# Nanobody variants against nuclear transport factor 2

Target, nuclear transport factor 2 from Mesangiospermae: MDADAVAKAFVEHYYRTFDTNRPALVSLYQDGSMLTFEGQQFLGAAAIAGKLGSLPFAQCHHDINTVDCQPSGPQGGMLVFVSGSLRTGPDEHPLKFSQMFQLLPAGGNFYVQNDMFRLNYG

Starting nanobody, numbered sequentially along the chain: QVQLQESGGGLVQAGGSLRLSCTTSGFTSKTGWVSWFRQAPGEEREFVGAINTGTGYTDYADSVKGRFTISRDNAKNTFYLQMNSLKTEDTAVYYCAAKDSLTGFWETEAVYWGQGTQVTVSS

Predicted structure:
């Protein structure tokens, strides 16, 4: 089993898409998906995409420091835990963040069931 | 170039068993899926089951759960579909397919298909 490879491929795809084509992230979520962003909860792909698209990030860049992965229950799910830094524009200082994804399999695909994002205040 | 070839189809009586093989060449993705689909005459292609090449997790359509099992032999680059307790409604051309990334985003054009193998279940 090479769960680390799946997790790393997902993280590369997610943050590249976030930084270069954020509206496309909607396709990673489903109606039952939930995002908690800095304590606010959003349910369903449309609400999640709406929140992510509303973020006031002029030029966004994620630098990923760590990626941890482990199984999530007996149904083939994966927890992916990410730490890194985020710049929201030119000349902005990097912000430390943590993010957790729960990926679930469906129909020969993975999708994001749960997503929790936190800025790490120093 | 990625190539997929199915084999093992044939005629079998209801209640019987059959094992299909999907031999792959050039497909080495650790983030991909190998999936089985089937298509009966006049119907849309239907998902049967899949195995993730990184995690080994298997997923099945409700209509085949408990009867069909997907496995692999990495030494032979071969994926298997073991079909037990076959029913006449399982009659179809069975296809294996592979993709080398997560679904629902920019990787959909990387899906590779085999030519299919006929399975006929008689009563």
């Amino acid at each position: 089993m090479d769960a680390d490879a799946v997790a790393k491929a997902f993280v590369e795809h997610y943050y590249r898409t976030f930084d270069t084509n954020r509206p496309a992230l909607v396709s990673l979520y489903q109606d039952g998906s939930m995002l908690t962003f800095e304590g606010q909860q959003f349910l369903g792909a449309a609400a999640i995409a709406g929140k992510l698209g509303s973020l006031p990030f002029a030029q966004c860049h994620h630098d990923i420091n760590t990626v941890d992965c482990q199984p999530s229950g007996p149904q083939g799910g994966m927890l992916v835990f990410v730490s890194g830094s985020l710049r929201t524009g030119p000349d902005e200082h990097p912000l430390k963040f943590s993010q957790m994804f729960q990926l679930l399999p469906a129909g020969g695909n993975f999708y994001v069931q749960n997503d929790m994002f936190r800025l790490n205040y120093g | 170039q990625v190539q997929l070839q199915e084999s093992g189809g044939g005629l079998v009586q209801a209640g019987g068993s059959l094992r299909l093989s999907c031999t792959t060449s050039g497909f080495t993705s650790k983030t991909g899926w190998v999936s089985w689909f089937r298509q009966a005459p006049g119907e849309e292609r239907e998902f049967v089951g899949a195995i993730n090449t990184g995690t080994g997790y298997t997923d099945y359509a409700d209509s085949v759960k408990g009867r069909f099992t997907i496995s692999r032999d990495n030494a032979k680059n071969t994926f298997y579909l073991q079909m037990n307790s076959l029913k006449t409604e399982d009659t179809a051309v069975y296809y294996c397919a592979a993709k080398d990334s997560l679904t629902g985003f920019w990787e959909t054009e990387a899906v590779y298909w085999g030519q299919g193998t006929q399975v006929t279940v008689s009563s």

All structures and binding outcomes here were computed, and none was measured.

## Round 1

The binder received isoleucine in place of Leu102, a CDR3 residue resting against target Phe10. With this substitution, predicted binding improved, and the variant became the template for further changes. Ile102 kept Phe10, added target Val6 and made a backbone-to-backbone hydrogen bond with target Phe110. Its β-branched shape probably fitted this hydrophobic patch better.

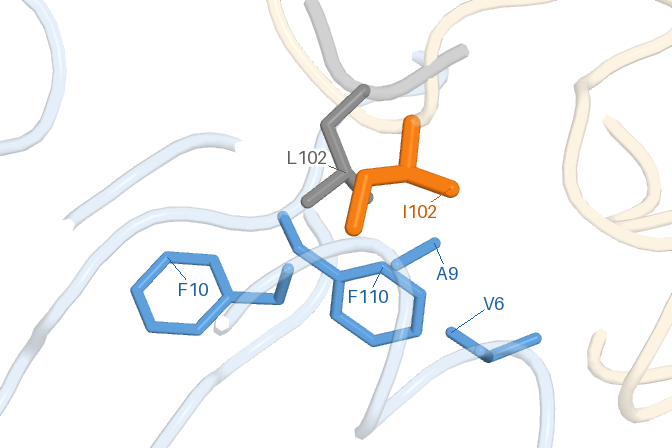
Isoleucine (orange) in place of Leu102 (gray), with target Val6, Ala9, Phe10 and Phe110 (blue). Dashes in these pictures mark polar contacts in a single prediction; some don't hold up in repeat predictions, and the text doesn't count them.

## Round 2

Next came valine in place of Tyr57, which lay in CDR2 against target Gln75, Gly76 and Pro105 and hydrogen-bonded to the Gln75 backbone. The variant was predicted to be a much stronger binder and became the template. Val57 gave up only Gln75, while binder Asp59 gained target Pro105 and binder Phe105 reached target Ser27. The smaller side chain may have let its neighbors settle closer.

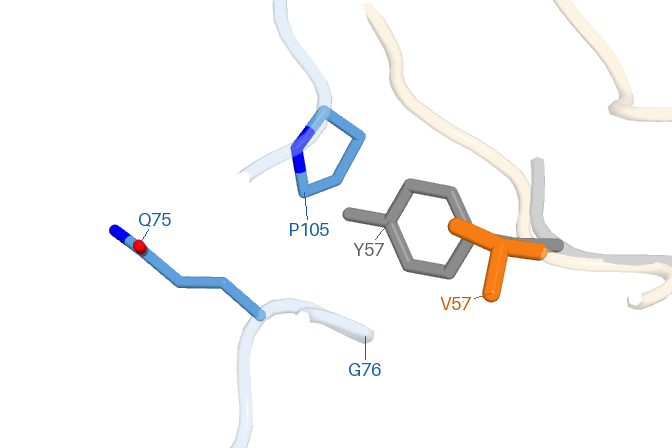
Valine in place of Tyr57, with target Gln75, Gly76 and Pro105.

## Round 3

Valine went in place of Thr103, which touched target Phe10 and Leu28 from CDR3. The modelled interaction was neither stronger nor weaker, so the template stayed. Val103 kept Leu28 and exchanged Phe10 for target His13, apparently an even trade.

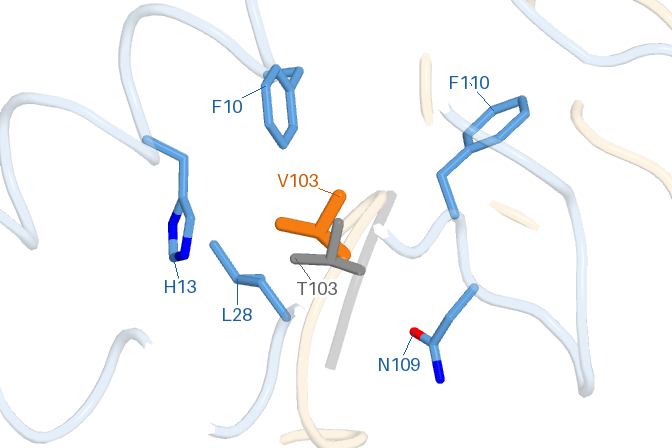
Valine in place of Thr103, with target Phe10, His13 and Leu28.

## Round 4

Tyrosine was tried in place of Lys99, a CDR3 residue hydrogen-bonded to target Asn109 and the Gly108 backbone. Applied to the template, it strongly disfavored predicted binding and was dropped. No reliable pose emerged, perhaps because a rigid ring could not reproduce the bonds of lysine's flexible amine.

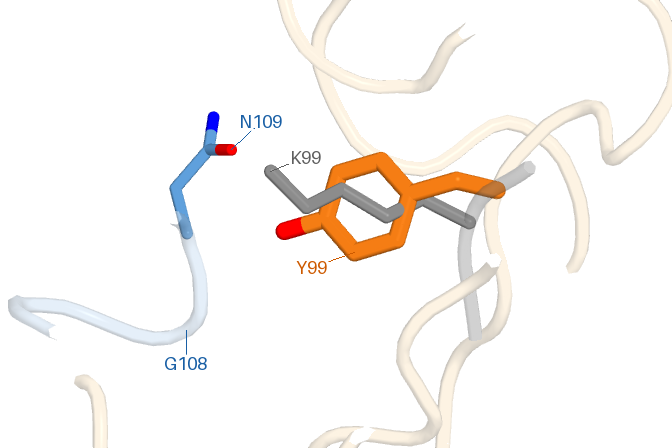
Tyrosine in place of Lys99, with target Gly108 and Asn109.

## Round 5

Serine in place of Lys99 altered the same partner of target Gly108 and Asn109. Computed affinity was sharply lowered, and lysine stayed. The binder again could not be placed reliably. Since large and small replacements both failed, lysine's reach and charge probably mattered.

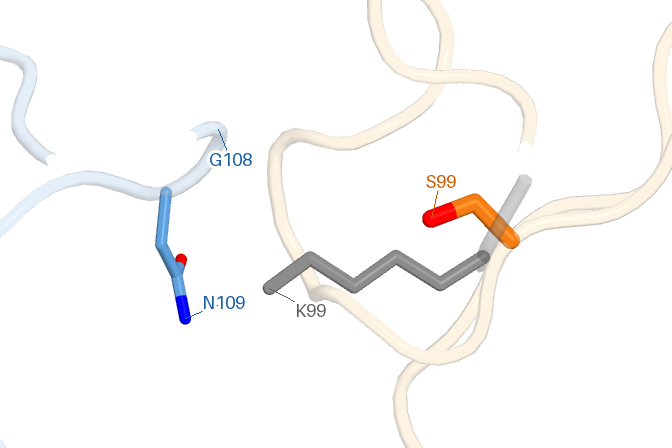
Serine in place of Lys99, with target Gly108 and Asn109.

## Round 6

Glutamate went in place of Ile102, which engaged target Val6, Phe10 and Phe110. The predicted verdict was very unfavorable, leaving the template unchanged. Glu102 held no lasting contact and the binder shifted, bringing its Trp106 onto target Phe10 and Leu28 and breaking its Gly104 backbone bond to target Asn109. The hydrophobic patch probably could not accommodate a charge.

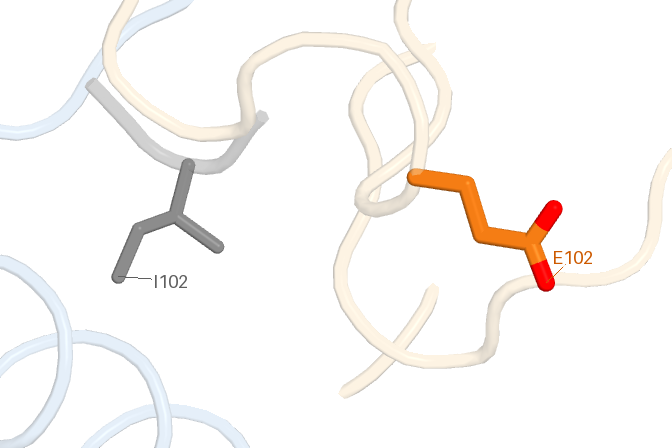
Glutamate in place of Ile102, with the template laid onto the variant's pose.

## Round 7

This round combined tyrosine in place of Thr31, alanine in place of Gly54, valine in place of Ile102 and aspartate in place of Glu109. In CDR1, Thr31 had touched target Ala5, Val6 and Ala9; in CDR2, Gly54 had bonded backbone to backbone with target Asp2. Ile102 had occupied the hydrophobic patch, and binder Glu109 had no regular partner.

With these introduced, predicted binding weakened greatly, and the template stayed. Tyr31 retained only Ala5, Val102 retained only Val6, and Ala54 lost the Asp2 bond. Any of these losses could have contributed.

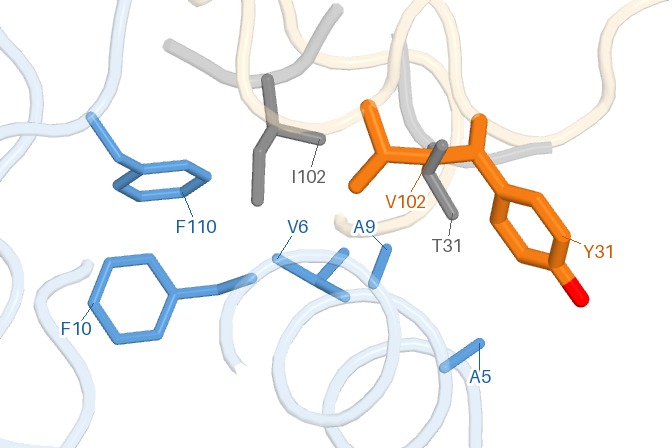
Valine in place of Ile102 and tyrosine in place of Thr31, with target Ala5, Val6 and Phe10.

## Round 8

The binder took arginine in place of both Ala50 and Gly54, leucine in place of Thr55 and methionine in place of Phe105. On the target, the originals had respectively grazed Gly108, bonded to Asp2, touched Ala3 and Val6, and met Ser27. The variant was modelled as a far weaker binder and set aside. It had no dependable pose, possibly because the arginines crowded CDR2.

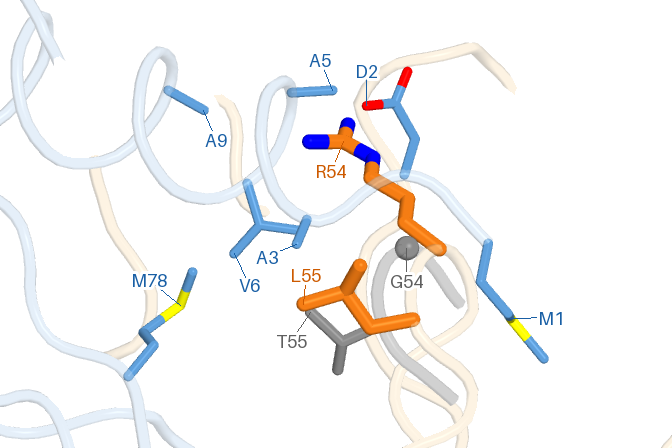
Leucine in place of Thr55 and arginine in place of Gly54, overlaid on the template's pose near target Asp2, Ala3 and Val6.

## Round 9

Here phenylalanine went in place of Trp33, tryptophan in place of Ala50, tyrosine in place of Ile102 and isoleucine in place of Thr103. From CDR1, Trp33 had covered target Pro105 and Gly108 through Phe110, with Ala50 nearby, while Ile102 and Thr103 shared target Phe10. The computed interaction became much weaker than the template's, and nothing was kept. Without a trustworthy pose, contacts could not explain why.

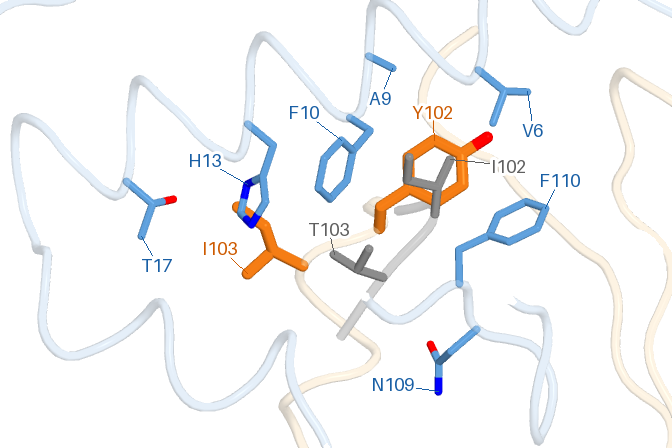
Tyrosine in place of Ile102 and isoleucine in place of Thr103, overlaid on the template's pose near target Phe10, His13 and Phe110.

## Round 10

Phenylalanine went in place of Gly56, a CDR2 residue with no persistent target contact. The substitution was predicted to be about neutral for binding and was not retained. The ring reached target Met1, but a probably mobile chain end may have offered little.

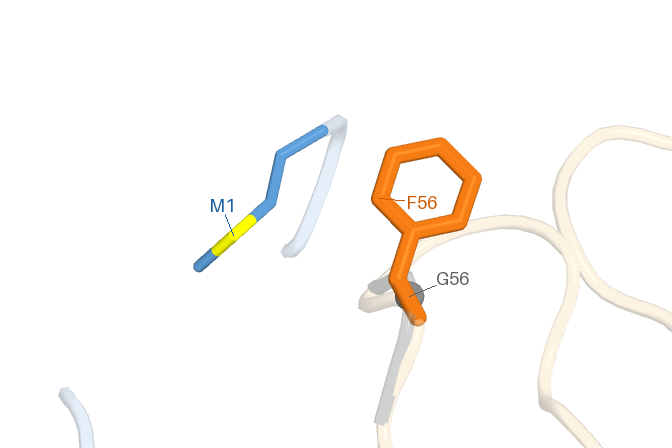
Phenylalanine in place of Gly56, with target Met1.

## Round 11

This variant carried tyrosine in place of Thr31, arginine in place of Ser35 and glutamate in place of both Asn52 and Asp59. Thr31 had met the target's first helix, Ser35 had brushed target Gly108, Asn52 had touched target Phe110, and Asp59 had bonded to the target's Gly107 backbone. Expected affinity fell steeply, and the template stood. No convincing pose formed; the larger side chains may together have overfilled the interface.

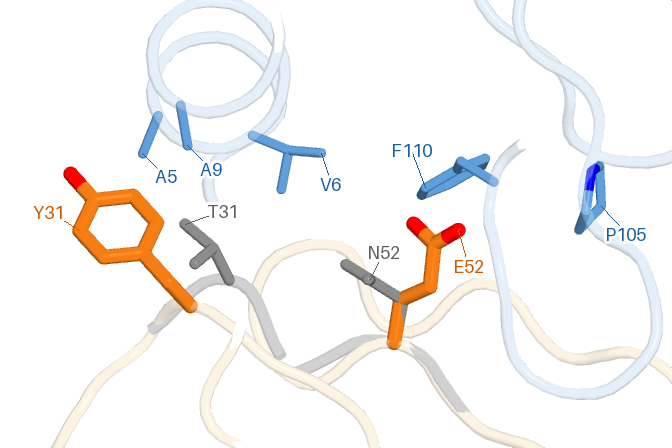
Tyrosine in place of Thr31 and glutamate in place of Asn52, overlaid on the template's pose near target Val6, Ala9 and Phe110.

## Round 12

Serine went in place of Thr31, glycine in place of Trp33, leucine in place of Asn52 and arginine in place of Ile102. Each original had touched target Val6, Phe110 or both. The predicted verdict was strongly unfavorable, and the set was discarded. The pose was uncertain, with the missing indole and a charge at the hydrophobic patch both plausible causes.

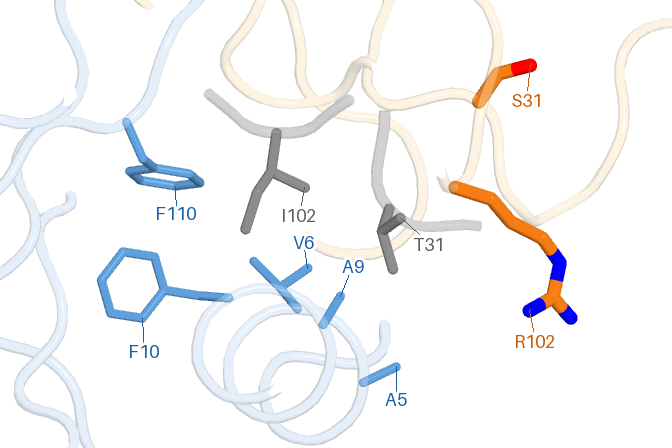
Arginine in place of Ile102 and serine in place of Thr31, overlaid on the template's pose near target Val6, Phe10 and Phe110.

## Round 13

The binder received phenylalanine in place of Ala50, valine in place of Thr55, arginine in place of Ile102 and asparagine in place of Gly104. Ala50 had skimmed target Gly108, Thr55 and Ile102 had shared target Val6, and the Gly104 backbone had bonded to target Asn109. With these changes, modelled binding weakened severely, so the template remained. No pose was credible. Arg102 was again a suspect, though it was never tested alone.

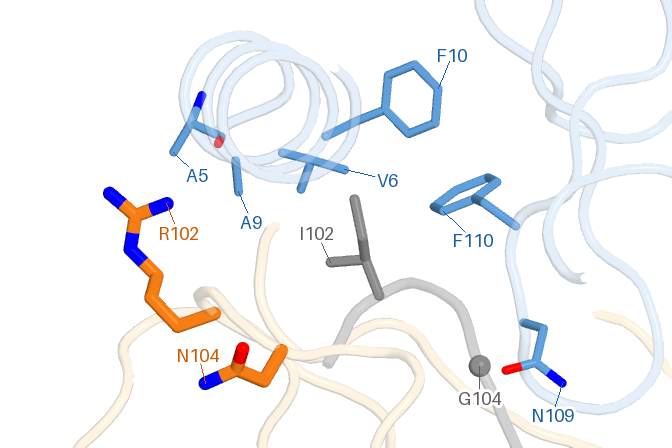
Arginine in place of Ile102 and asparagine in place of Gly104, overlaid on the template's pose near target Phe10, Asn109 and Phe110.

## Round 14

CDR3 took valine in place of Ile102, alanine in place of Thr103, serine in place of Phe105 and aspartate in place of Glu109. Ile102 had occupied the hydrophobic patch, Thr103 had touched target Phe10 and Leu28, Phe105 had met target Ser27, and Glu109 had no regular partner. The variant was predicted to be a far stronger binder and became the template.

Val102 lay against target Ala9, Phe10 and Phe110, preserving the backbone bond. Ala103 only brushed the target, and binder Ser105 and Asp109 made no lasting contact. A slimmer loop may have seated better, but no substitution could be credited alone, and two had also appeared in round 7.

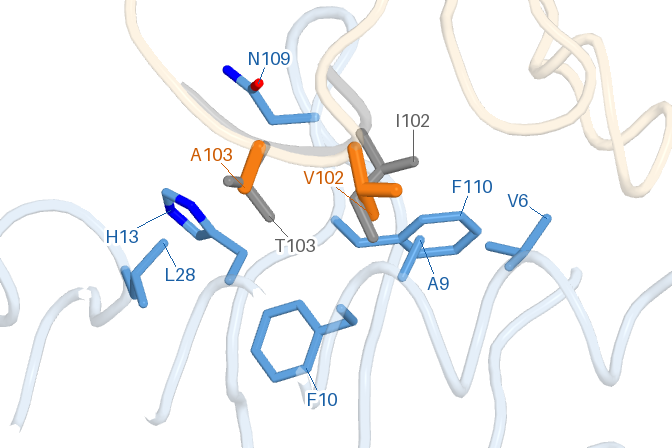
Valine in place of Ile102 and alanine in place of Thr103, with target Ala9, Phe10, Leu28 and Phe110.

## Round 15

Tyrosine went in place of Thr31, alanine in place of Gly54, phenylalanine in place of Val57 and isoleucine in place of Ala110. Thr31 had met the target's first helix, Gly54 its Asp2, and Val57 its Gly76 and Pro105, while binder Ala110 had no consistent contact. The predicted interaction became much weaker, and the template stayed.

Ala54 kept the Asp2 bond and Phe57 reached target Gln75, but binder Asn52, Thr55 and Asp59 lost target Phe110, Ala3 and Pro105, respectively. Added bulk may have lifted CDR2.

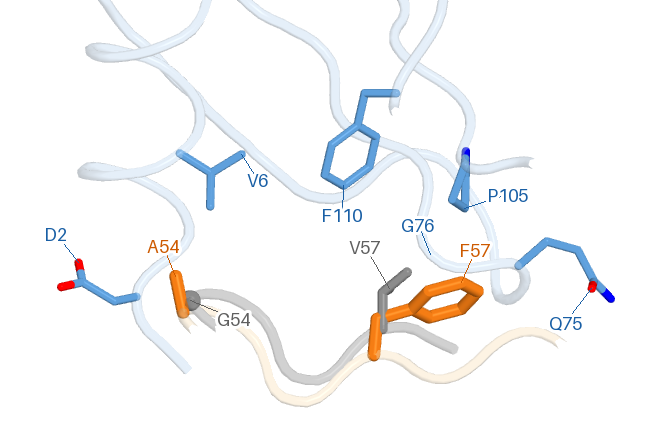
Phenylalanine in place of Val57 and alanine in place of Gly54, with target Asp2, Gln75, Gly76 and Pro105.

## Round 16

Tyrosine alone went in place of Gly54, the backbone partner of target Asp2. It heavily disfavored computed binding and was dropped. Tyr54 touched target Ala5 and Val6 but lost the Asp2 bond. Binder Trp33 and Asp59 also left target Pro105, and Lys99 lost its bond to target Gly108, suggesting that bulk here disturbed the wider interface.

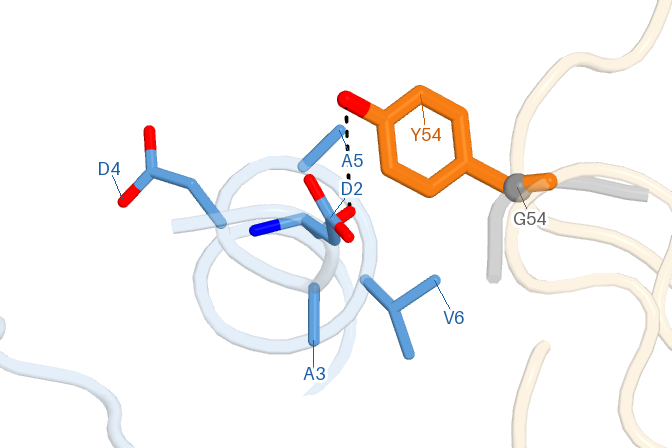
Tyrosine in place of Gly54, with target Asp2, Ala5 and Val6.

## Round 17

This round put arginine in place of Thr31, phenylalanine in place of Asn52, serine in place of Gly54 and tryptophan in place of Val57. The originals had respectively met the target's first helix, Phe110, Asp2, and Gly76 with Pro105. Predicted affinity was greatly lowered, and the template held. Phe52 added target Val6 and Trp57 added target Gln75, but Ser54 lost the Asp2 bond and binder Thr55 left target Ala3. Extra contact apparently did not offset a poorer fit.

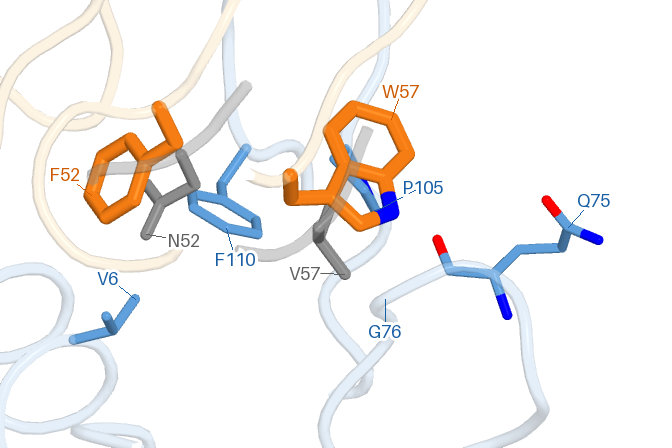
Tryptophan in place of Val57 and phenylalanine in place of Asn52, with target Val6, Gln75, Pro105 and Phe110.

## Round 18

Isoleucine went in place of Thr55, asparagine in place of Val57, tyrosine in place of Asp59 and threonine in place of Ala103. Thr55 had touched target Ala3 and Val6, Val57 and Asp59 had shared target Pro105, and Ala103 had made only glancing contacts. The modelled verdict was highly unfavorable, and the template was kept.

Ile55 reached target Met78, Asn57 scarcely met the target, and Tyr59 bonded to the backbone of target Gly76 instead of Gly107. Binder Trp33, Asn52 and Lys99 also lost contacts, so the hold on the target's Pro105–Phe110 hairpin probably loosened.

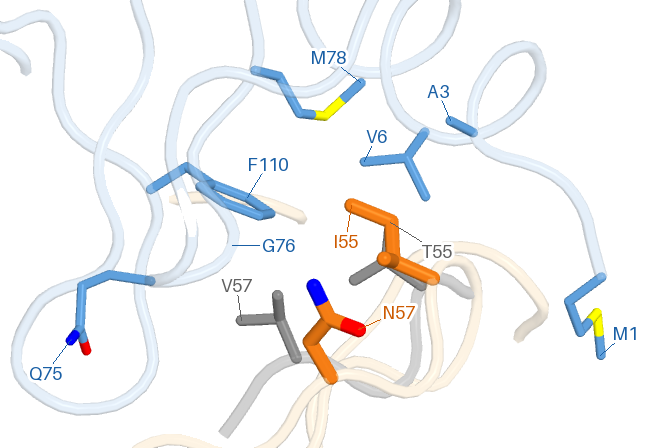
Isoleucine in place of Thr55 and asparagine in place of Val57, with target Val6, Gly76 and Met78.

## What the target wants

The round 14 variant ranked best, with predicted binding far better than the start's. It carried valine in place of both Tyr57 and Leu102, alanine in place of Thr103, serine in place of Phe105 and aspartate in place of Glu109.

Final nanobody: QVQLQESGGGLVQAGGSLRLSCTTSGFTSKTGWVSWFRQAPGEEREFVGAINTGTGVTDYADSVKGRFTISRDNAKNTFYLQMNSLKTEDTAVYYCAAKDSVAGSWETDAVYWGQGTQVTVSS

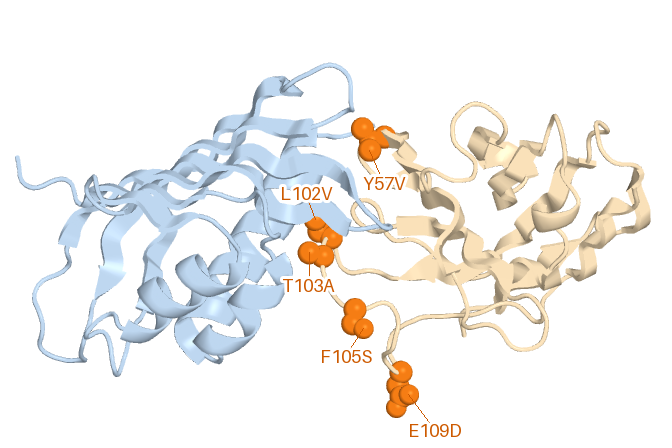
The final complex, with the target pale blue, the binder pale orange and side chains differing from the start as orange spheres.

The predictions favored compact, β-branched hydrophobic residues at binder position 102, against target Phe10 and Phe110, and at binder position 57, against target Gly76 and Pro105. They favored holding the target's hairpin with the binder's aromatic Trp33 and Phe47, its small Asn52, and hydrogen bonds from Asp59, Lys99, Trp106 and the Gly104 backbone. Near the target's N-terminus, they favored keeping binder Thr31, Gly54 and Thr55 small.

The changes to avoid were replacing binder Lys99, placing a charge at 102, and adding bulk at 54 or 57. Preferences elsewhere were less certain, since they rested mostly on combined substitutions or on modelled contacts alone.